# A minibinder against a Zona occludens toxin domain protein

The target was the Zona occludens toxin N-terminal domain-containing protein from Phaeodactylibacter xiamenensis.

Target sequence: MLIGGKGQGKSTLLIDLVEEYLKSFQNTYCKGIYPRAFIHDMSSSRAFRHLPTVEQACQQLGLDLEDPLELLTLKDSSGNPVWKKGALRYVCRKSREIQHMHEMLAAHFRNGMVVFDEWTTYVRANPPDWQIDIVNNHRNYGLEVFYVCHQIMRVPLFFIRGDMIAKIILFKTGERELEYRQFRRYSCAEQLWEAYQRVLKAPATDNWVQYHEIIDV

Starting minibinder: MKILSKYFGSYSDEEFIKLLKELLKYVDENDKLDLEEMSKNVDRELFKKLMFLFVFDKDMVKKFKKEVQ

A model of the two together, with the target as the first chain:
């Protein structure tokens, strides 16, 4: 899970991680599958604009699909996915479209990287099944899943307690007056509180990398 | 080395060990990464690989650290 305010460097790191994932030939769980990354780009972010959309990928493949996400269902004559490799972004903001995207990924997307940008904009405190399917099943699906959040306190409790999230990558947020008692509800309360204090005090730099903390949950 | 790369399967064992050794220059006794020092001493492409290794395969980094002590 990546947490941080705008301009704090999380998109730069996220793109670096996507690029390195795409250079991986195989992992021990995913033999024979080319690296693919699916990026939910809610706001058509500058960080992702260099990437083709799912719609553009369909056009390049000569596919005329009423629903561009049906690309995820298509197999070639050998039974392999028609979408072979690379990163694609899906730009949607409407609640119905976001739900449909999650359902299509859970049903059809295997052995890849998934990025949910601006995820805390729509995630619910009592999440419906379509919001938790991927996090519960990501190992069985062979998925590396990244949830992108702007604020620590906007992450629903369901995702922070127990084994739902393996890692938190924390950049500076706009949350300047948090107290320890607000963190005690998290399974990693002490580590997250200490990391929050360190990122809050970290000076801005002209370096292409900004200070952040990586926490094992 | 007996550690299998989860994500660097195209790398030889020698190449992967070189990446691990380079990363360990910047990992302290508490398994924290010195981002500022690393960014000053490695180029952009190597930095991306080291970050990916640290984020995705931290357990292997910890195991390797113990073996080279």
């Amino acid at each position: 899970m990546l947490i941080g305010g705008k301009g704090q460097g999380k998109s730069t790191l996220l793109i670096d991680l996507v690029e390195e994932y795409l250079k991986s030939f195989q992992n021990t769980y995913c033999k024979g599958i080319y690296p693919r990354a699916f990026i939910h780009d809610m706001s058509s972010s500058r960080a992702f604009r260099h990437l083709p959309t799912v719609e553009q990928a369909c056009q390049q493949l000569g596919l005329d699909l009423e629903d561009p996400l049906e690309l995820l269902t298509l197999k070639d004559s050998s039974g392999n996915p028609v979408w072979k490799k690379g990163a694609l972004r899906y730009v949607c903001r409407k609640s119905r479209e976001i739900q449909h995207m999650h359902e299509m990924l859970a049903a059809h997307f295997r052995n890849g990287m998934v990025v949910f940008d601006e995820w805390t904009t729509y995630v619910r405190a009592n999440p419906p099944d379509w919001q938790i399917d991927i996090v519960n099943n990501h190992r069985n699906y062979g998925l590396e899943v990244f949830y992108v959040c702007h604020q620590i306190m906007r992450v629903p409790l369901f995702f922070i307690r127990g084994d739902m999230i393996a890692k938190i990558i924390l950049f500076k947020t706009g949350e300047r007056e948090l107290e320890y008692r607000q963190f005690r509800r998290y399974s990693c309360a002490e580590q997250l509180w200490e990391a929050y204090q360190r990122v809050l005090k970290a000076p801005a730099t002209d370096n292409w990398v900004q200070y952040h903390e990586i926490i094992d949950v | 080395m007996k550690i299998l790369s989860k994500y660097f399967g195209s790398y030889s064992d020698e190449e992967f060990i070189k990446l691990l050794k380079e990363l360990l220059k910047y990992v302290d006794e508490n398994d924290k990464l010195d981002l500022e020092e690393m960014s000053k001493n490695v180029d952009r492409e190597l930095f991306k690989k080291l970050m990916f290794l640290f984020v995705f395969d931290k357990d292997m980094v910890k195991k390797f650290k113990k073996e080279v002590q």

All structures and binding effects described here were computed rather than measured, and may be mistaken.

## The binder's third helix and N-terminal loop

Trial 1 made the substitution F56D in the binder's third helix, where the phenylalanine had rested against target L17, E144 and F146. Predicted binding was reduced, and the starting sequence remained the working design. The variant could not be placed reliably on the target, so its contacts were unknown. Aspartate probably suited this spot poorly because it removed a large nonpolar surface and brought a negative charge toward target E144.

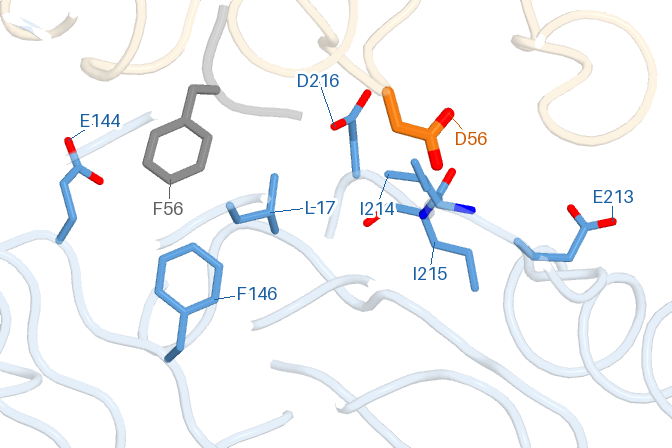
F56D laid onto the earlier design's pose near target L17, E144 and F146, with the old side chain gray, the new one orange and target residues blue. The close-ups each come from a single predicted structure, whose polar contacts are dashed; the description keeps to bonds found in a majority of the models.

Trial 2 introduced F8K in the binder's N-terminal loop, replacing a phenylalanine that had no consistent partner on the target. This improved predicted binding, and F8K entered the working design. The lysine only grazed target S24, but its neighbors gained contacts: binder K6 and Y7 met target F25, and binder G9 formed a backbone-to-backbone hydrogen bond with target S24. Exchanging an unengaged hydrophobic ring for a side chain at home in water may have let the loop settle closer to the target.

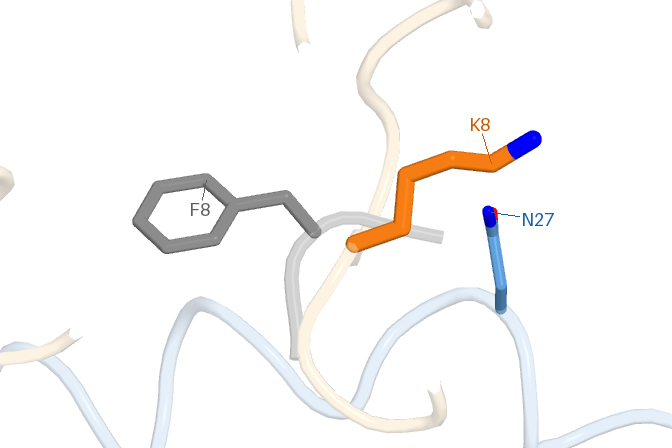
F8K in the binder's loop, shown with target N27.

Trial 3 reversed a charge on the third helix with E45K. The glutamate had been sitting near target E20, which is also negative. Predicted binding was essentially unchanged, so the substitution was not kept. The lysine found no lasting partner, and binder K58 lost its packing against target D216. Any repulsion from the glutamate apparently cost little.

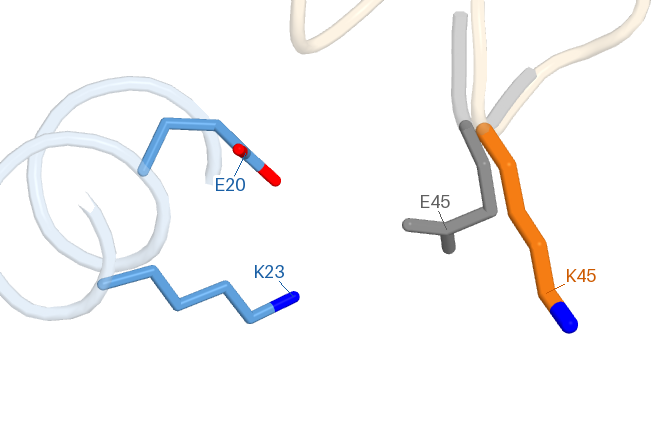
E45K, shown with target E20 and K23.

Trial 4 replaced the same glutamate, still near target E20, through E45R. Predicted binding was reduced, and the working design kept E45. Like lysine, arginine made no persistent contact. Elsewhere, binder Y7 and L35 gained packing, while binder K6 lost a salt bridge to target E144 and binder S39 and F47 lost touch with target V209. Positive charge alone could not account for the result, since lysine had been tolerated, and the local contacts did not explain the difference.

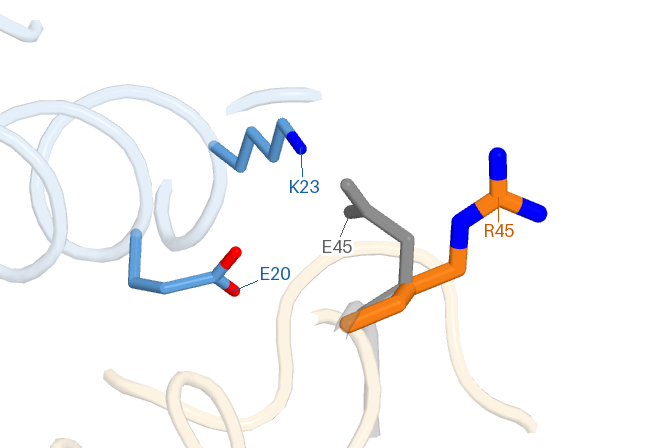
E45R, shown with target E20 and K23.

Trial 5 returned to the loop with G9N, at the glycine whose backbone was hydrogen-bonded to that of target S24. Predicted binding stayed about level, and glycine was retained. The asparagine lay against target S24 and also bonded to its backbone, so one attachment seems to have been exchanged for another of similar worth.

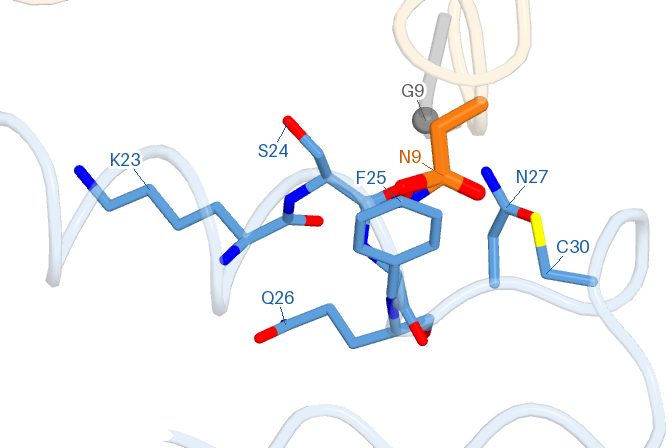
G9N beside the target stretch from K23 to N27, including S24.

## The binder's second and third helices

Trial 6 shortened a third-helix side chain with F47A. The ring had lain against target W208 and V209. There was no appreciable change in predicted binding, and the working design stayed as it was. Alanine still reached target W208, although contacts with target V209 disappeared, as did the hydrogen bond from binder G9 to target S24. The ring probably contributed less than its size suggested.

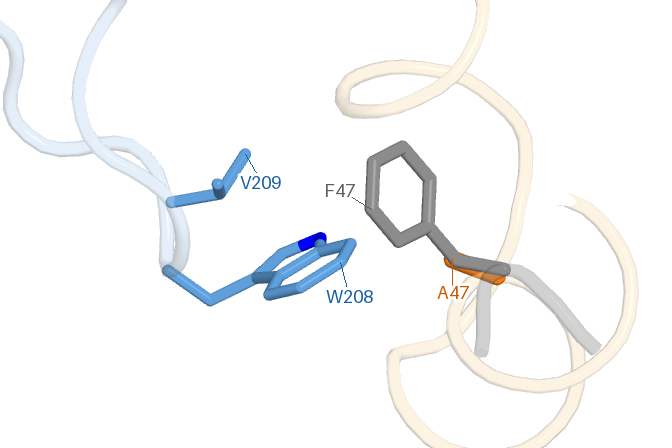
F47A, shown with target W208 and V209.

Trial 7 made L35T in the second helix, where leucine had leaned on target H212. Predicted binding improved, and L35T joined F8K in the working design. Threonine touched both H212 and I214 of the target and formed a hydrogen bond to the backbone of H212. Binder E36 also reached target Y211, and binder M51 reached target L17 and H212, while contacts with target V209 and the salt bridge from binder K6 to target E144 were lost. Threonine offers a methyl group for packing and a hydroxyl for bonding, a combination that likely suited this accessible piece of target backbone.

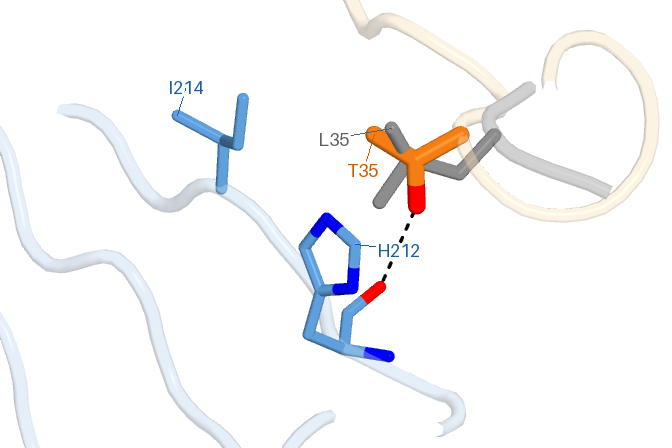
L35T, shown with target H212 and I214.

Trial 8 enlarged an aromatic residue in the third helix with F52W. The phenylalanine had fitted against E20, Y21 and S24 on a target helix. Predicted binding was sharply reduced, and F52 stayed. Tryptophan kept the contacts with target E20 and S24 but not with Y21, and binder Y7 lost target Y21 as well. The larger ring system may have been unable to occupy the same space, disturbing both binder residues that met this tyrosine.

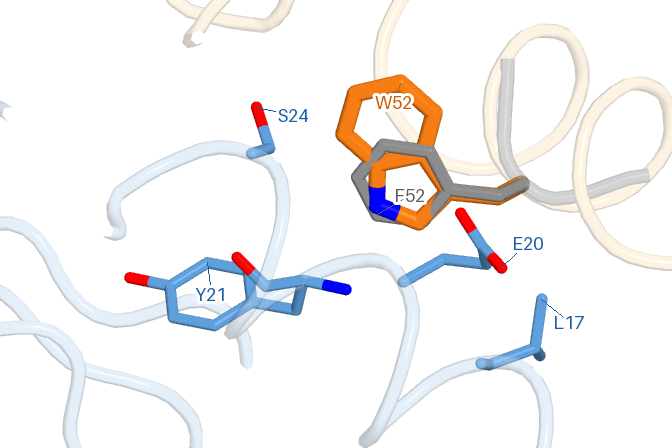
F52W, shown with target L17, E20, Y21 and S24.

Trial 9 tested E36N in the second helix, where the glutamate lay alongside target Y211. The substitution left predicted binding much the same and was not carried forward. Asparagine touched the same tyrosine, which suggested that this contact needed neither a negative charge nor the full length of glutamate.

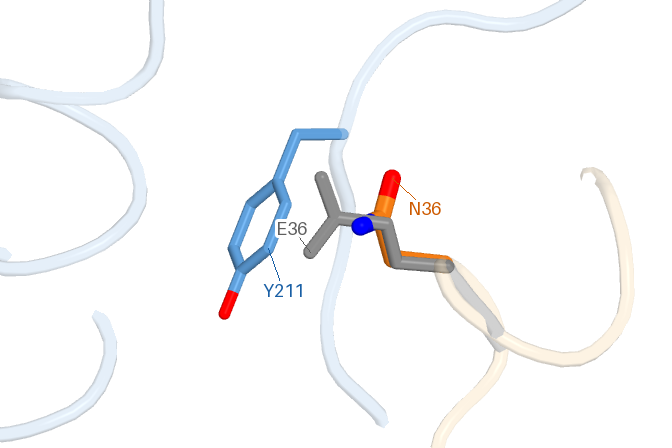
E36N, shown with target Y211.

## Around target K167, H212 and I214

Trial 10 placed K58P at the beginning of the binder's fourth helix. The lysine had formed a salt bridge with target D216, but it had also pressed against the positively charged target K167. Predicted binding was improved, and the working design now carried F8K, L35T and K58P. Proline stayed in contact with target K167, while the salt bridge and the hydrogen bond from binder G9 to target S24 were lost. Relief of charge repulsion may have outweighed those losses. Proline also tends to fit well at the start of a helix, so a stiffer backbone could have contributed.

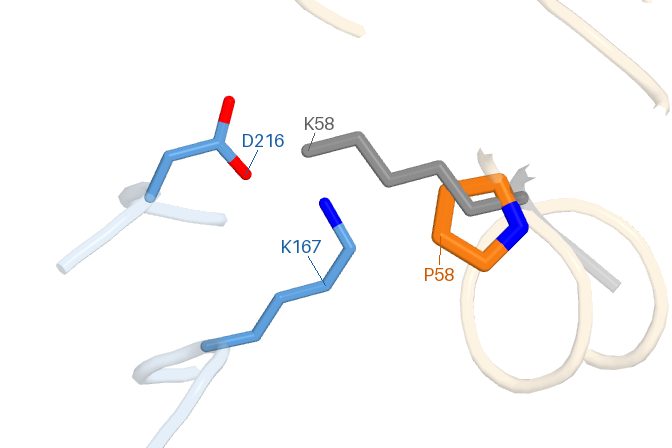
K58P, shown with target K167 and D216.

Trial 11 made L33A in the loop before the second helix, trimming a leucine that had only brushed target I214. The result was reduced predicted binding, so leucine remained. Alanine had no regular contact with the target, and binder M51 lost its contact with target L17. The leucine may have mattered mainly by supporting neighboring parts of the binder, a role that its slight target contact would not reveal.

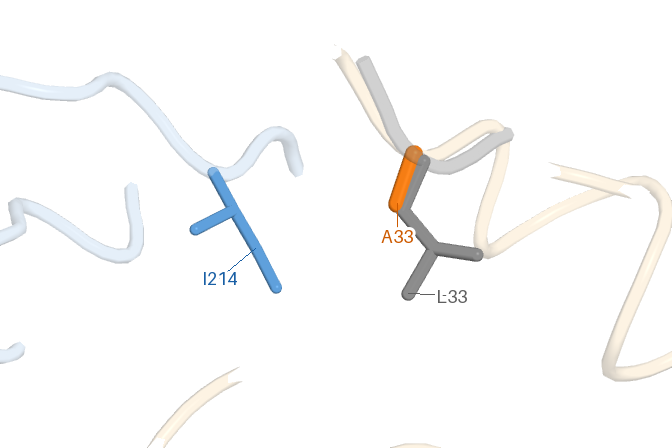
L33A, shown with target I214.

Trial 12 added a hydroxyl with F47Y, on a ring whose only target partner was now W208. Predicted binding held steady, and the substitution was set aside. Tyrosine kept that contact and both touched and hydrogen-bonded to target H212. Binder G9 regained its bond to target S24, but binder M51 lost contact with target H212. The gains and the loss may have canceled, and together with the alanine result this pointed to a tolerant position.

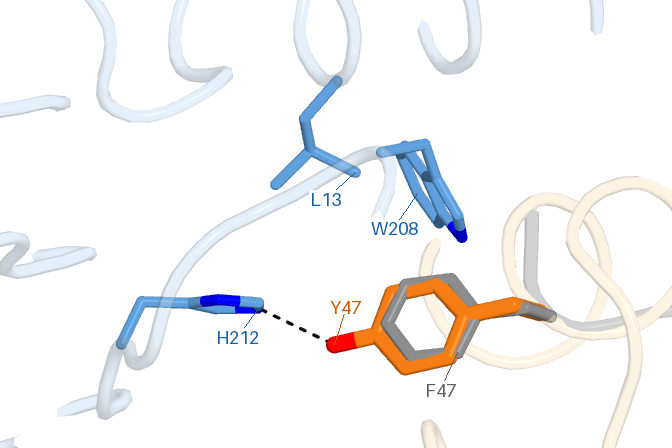
F47Y, shown with target L13, W208 and H212.

Trial 13 made the same chemical change farther along the third helix, F54Y, where the ring had rested on target I214. Predicted binding was effectively unchanged, and the working design kept F54. Tyrosine retained target I214 and extended to target K167, and the bond between binder G9 and target S24 reappeared. There seemed to be room for the hydroxyl, but little to gain from it.

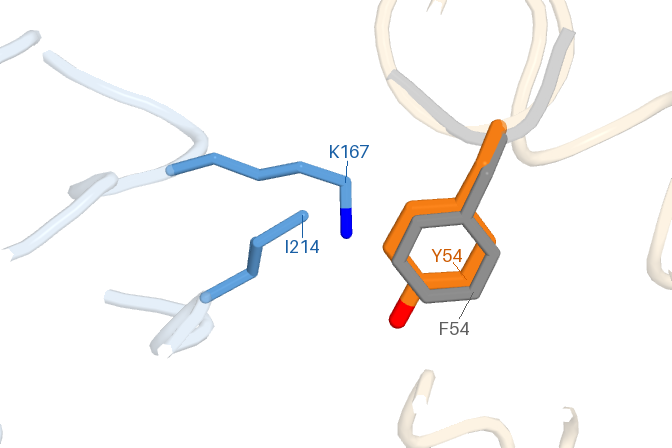
F54Y, shown with target K167 and I214.

## Along the target helix from E20 to F25

Trial 14 introduced K49Y in the third helix, replacing a lysine that had made only glancing contact with target E20. No clear shift in predicted binding followed, and lysine was retained. The tyrosine settled against target E20, while binder M51 exchanged its contacts with target L17 and H212 for one with target I169. The packing appeared to have been redistributed without a net benefit.

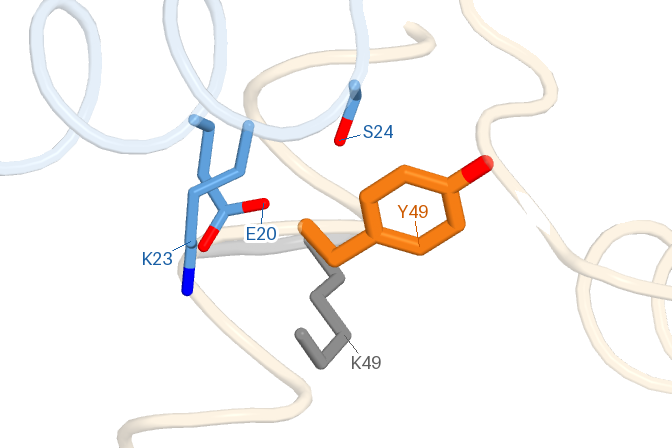
K49Y, shown with target E20, K23 and S24.

Trial 15 removed a side chain altogether with E45G, at the glutamate near target E20. Predicted binding remained comparable, and the working design was left alone. Glycine did not engage the target, although binder G9 again bonded to target S24. Since neither glycine, lysine nor arginine had helped here, the neighboring negative charges were probably not a serious liability.

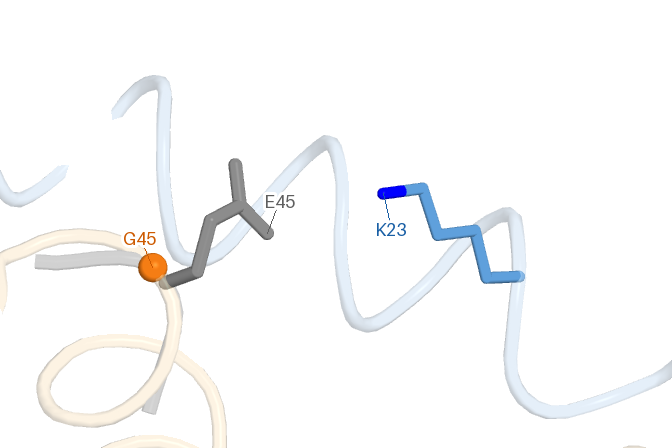
E45G, shown with target K23.

Trial 16 took the hydroxyl off a loop residue with Y7F. The tyrosine had contacted target Y21, S24 and E144 and had hydrogen-bonded to E144. This left predicted binding about where it had been, and Y7 stayed. Phenylalanine lost target E144, kept target Y21 and S24, and added target F25. Either the hydrogen bond was worth little or the new aromatic contact made up for it.

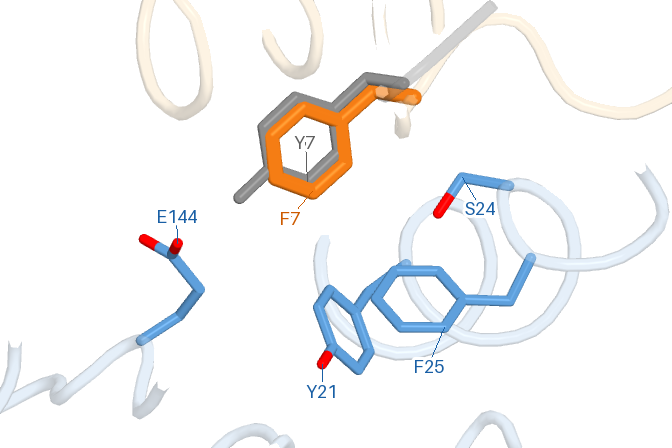
Y7F, shown with target Y21, S24, F25 and E144.

## The whole interface

The best design of the series combined F8K, L35T and K58P, and its predicted binding was greatly improved over that of the starting minibinder.

Final sequence: MKILSKYKGSYSDEEFIKLLKELLKYVDENDKLDTEEMSKNVDRELFKKLMFLFVFDPDMVKKFKKEVQ

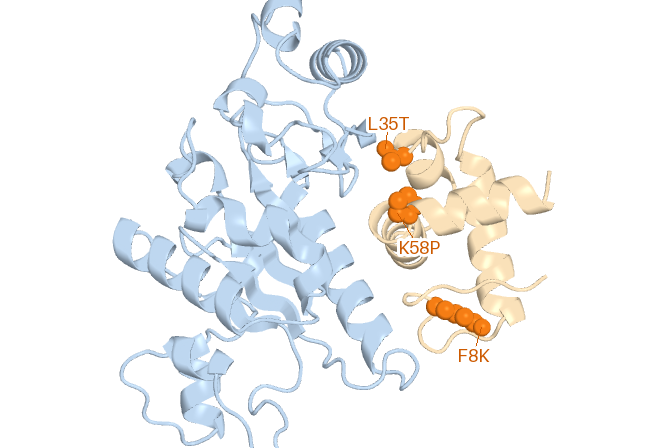
The final complex, with the target pale blue, the binder pale orange and the side chains that differ from the start (F8K, L35T and K58P) as orange spheres.

The predictions favored a hydrophobic center on the binder's third helix, with F52 against target E20, Y21 and S24, and F56 among target L17, Y21, M113, E144 and F146. Binder M51 and V55 extended this surface, and binder R44 and K48 formed salt bridges with target D16 and E19, respectively, although none of these four was varied.

Around that center, the predictions preferred threonine at binder position 35, within hydrogen-bonding reach of the target H212 backbone. They also preferred proline to lysine at binder position 58, beside target K167, and lysine to phenylalanine at binder position 8. Either phenylalanine or tyrosine served at binder positions 7 and 54, and positions 9, 36, 47 and 49 accepted the alternatives tried.

The binder changes to avoid, by these predictions, were aspartate at position 56, arginine at 45, alanine in place of L33, and above all the bulkier tryptophan at 52. An added contact or hydrogen bond often left predicted binding unchanged, so each was best judged together with what the neighboring residues gained or lost.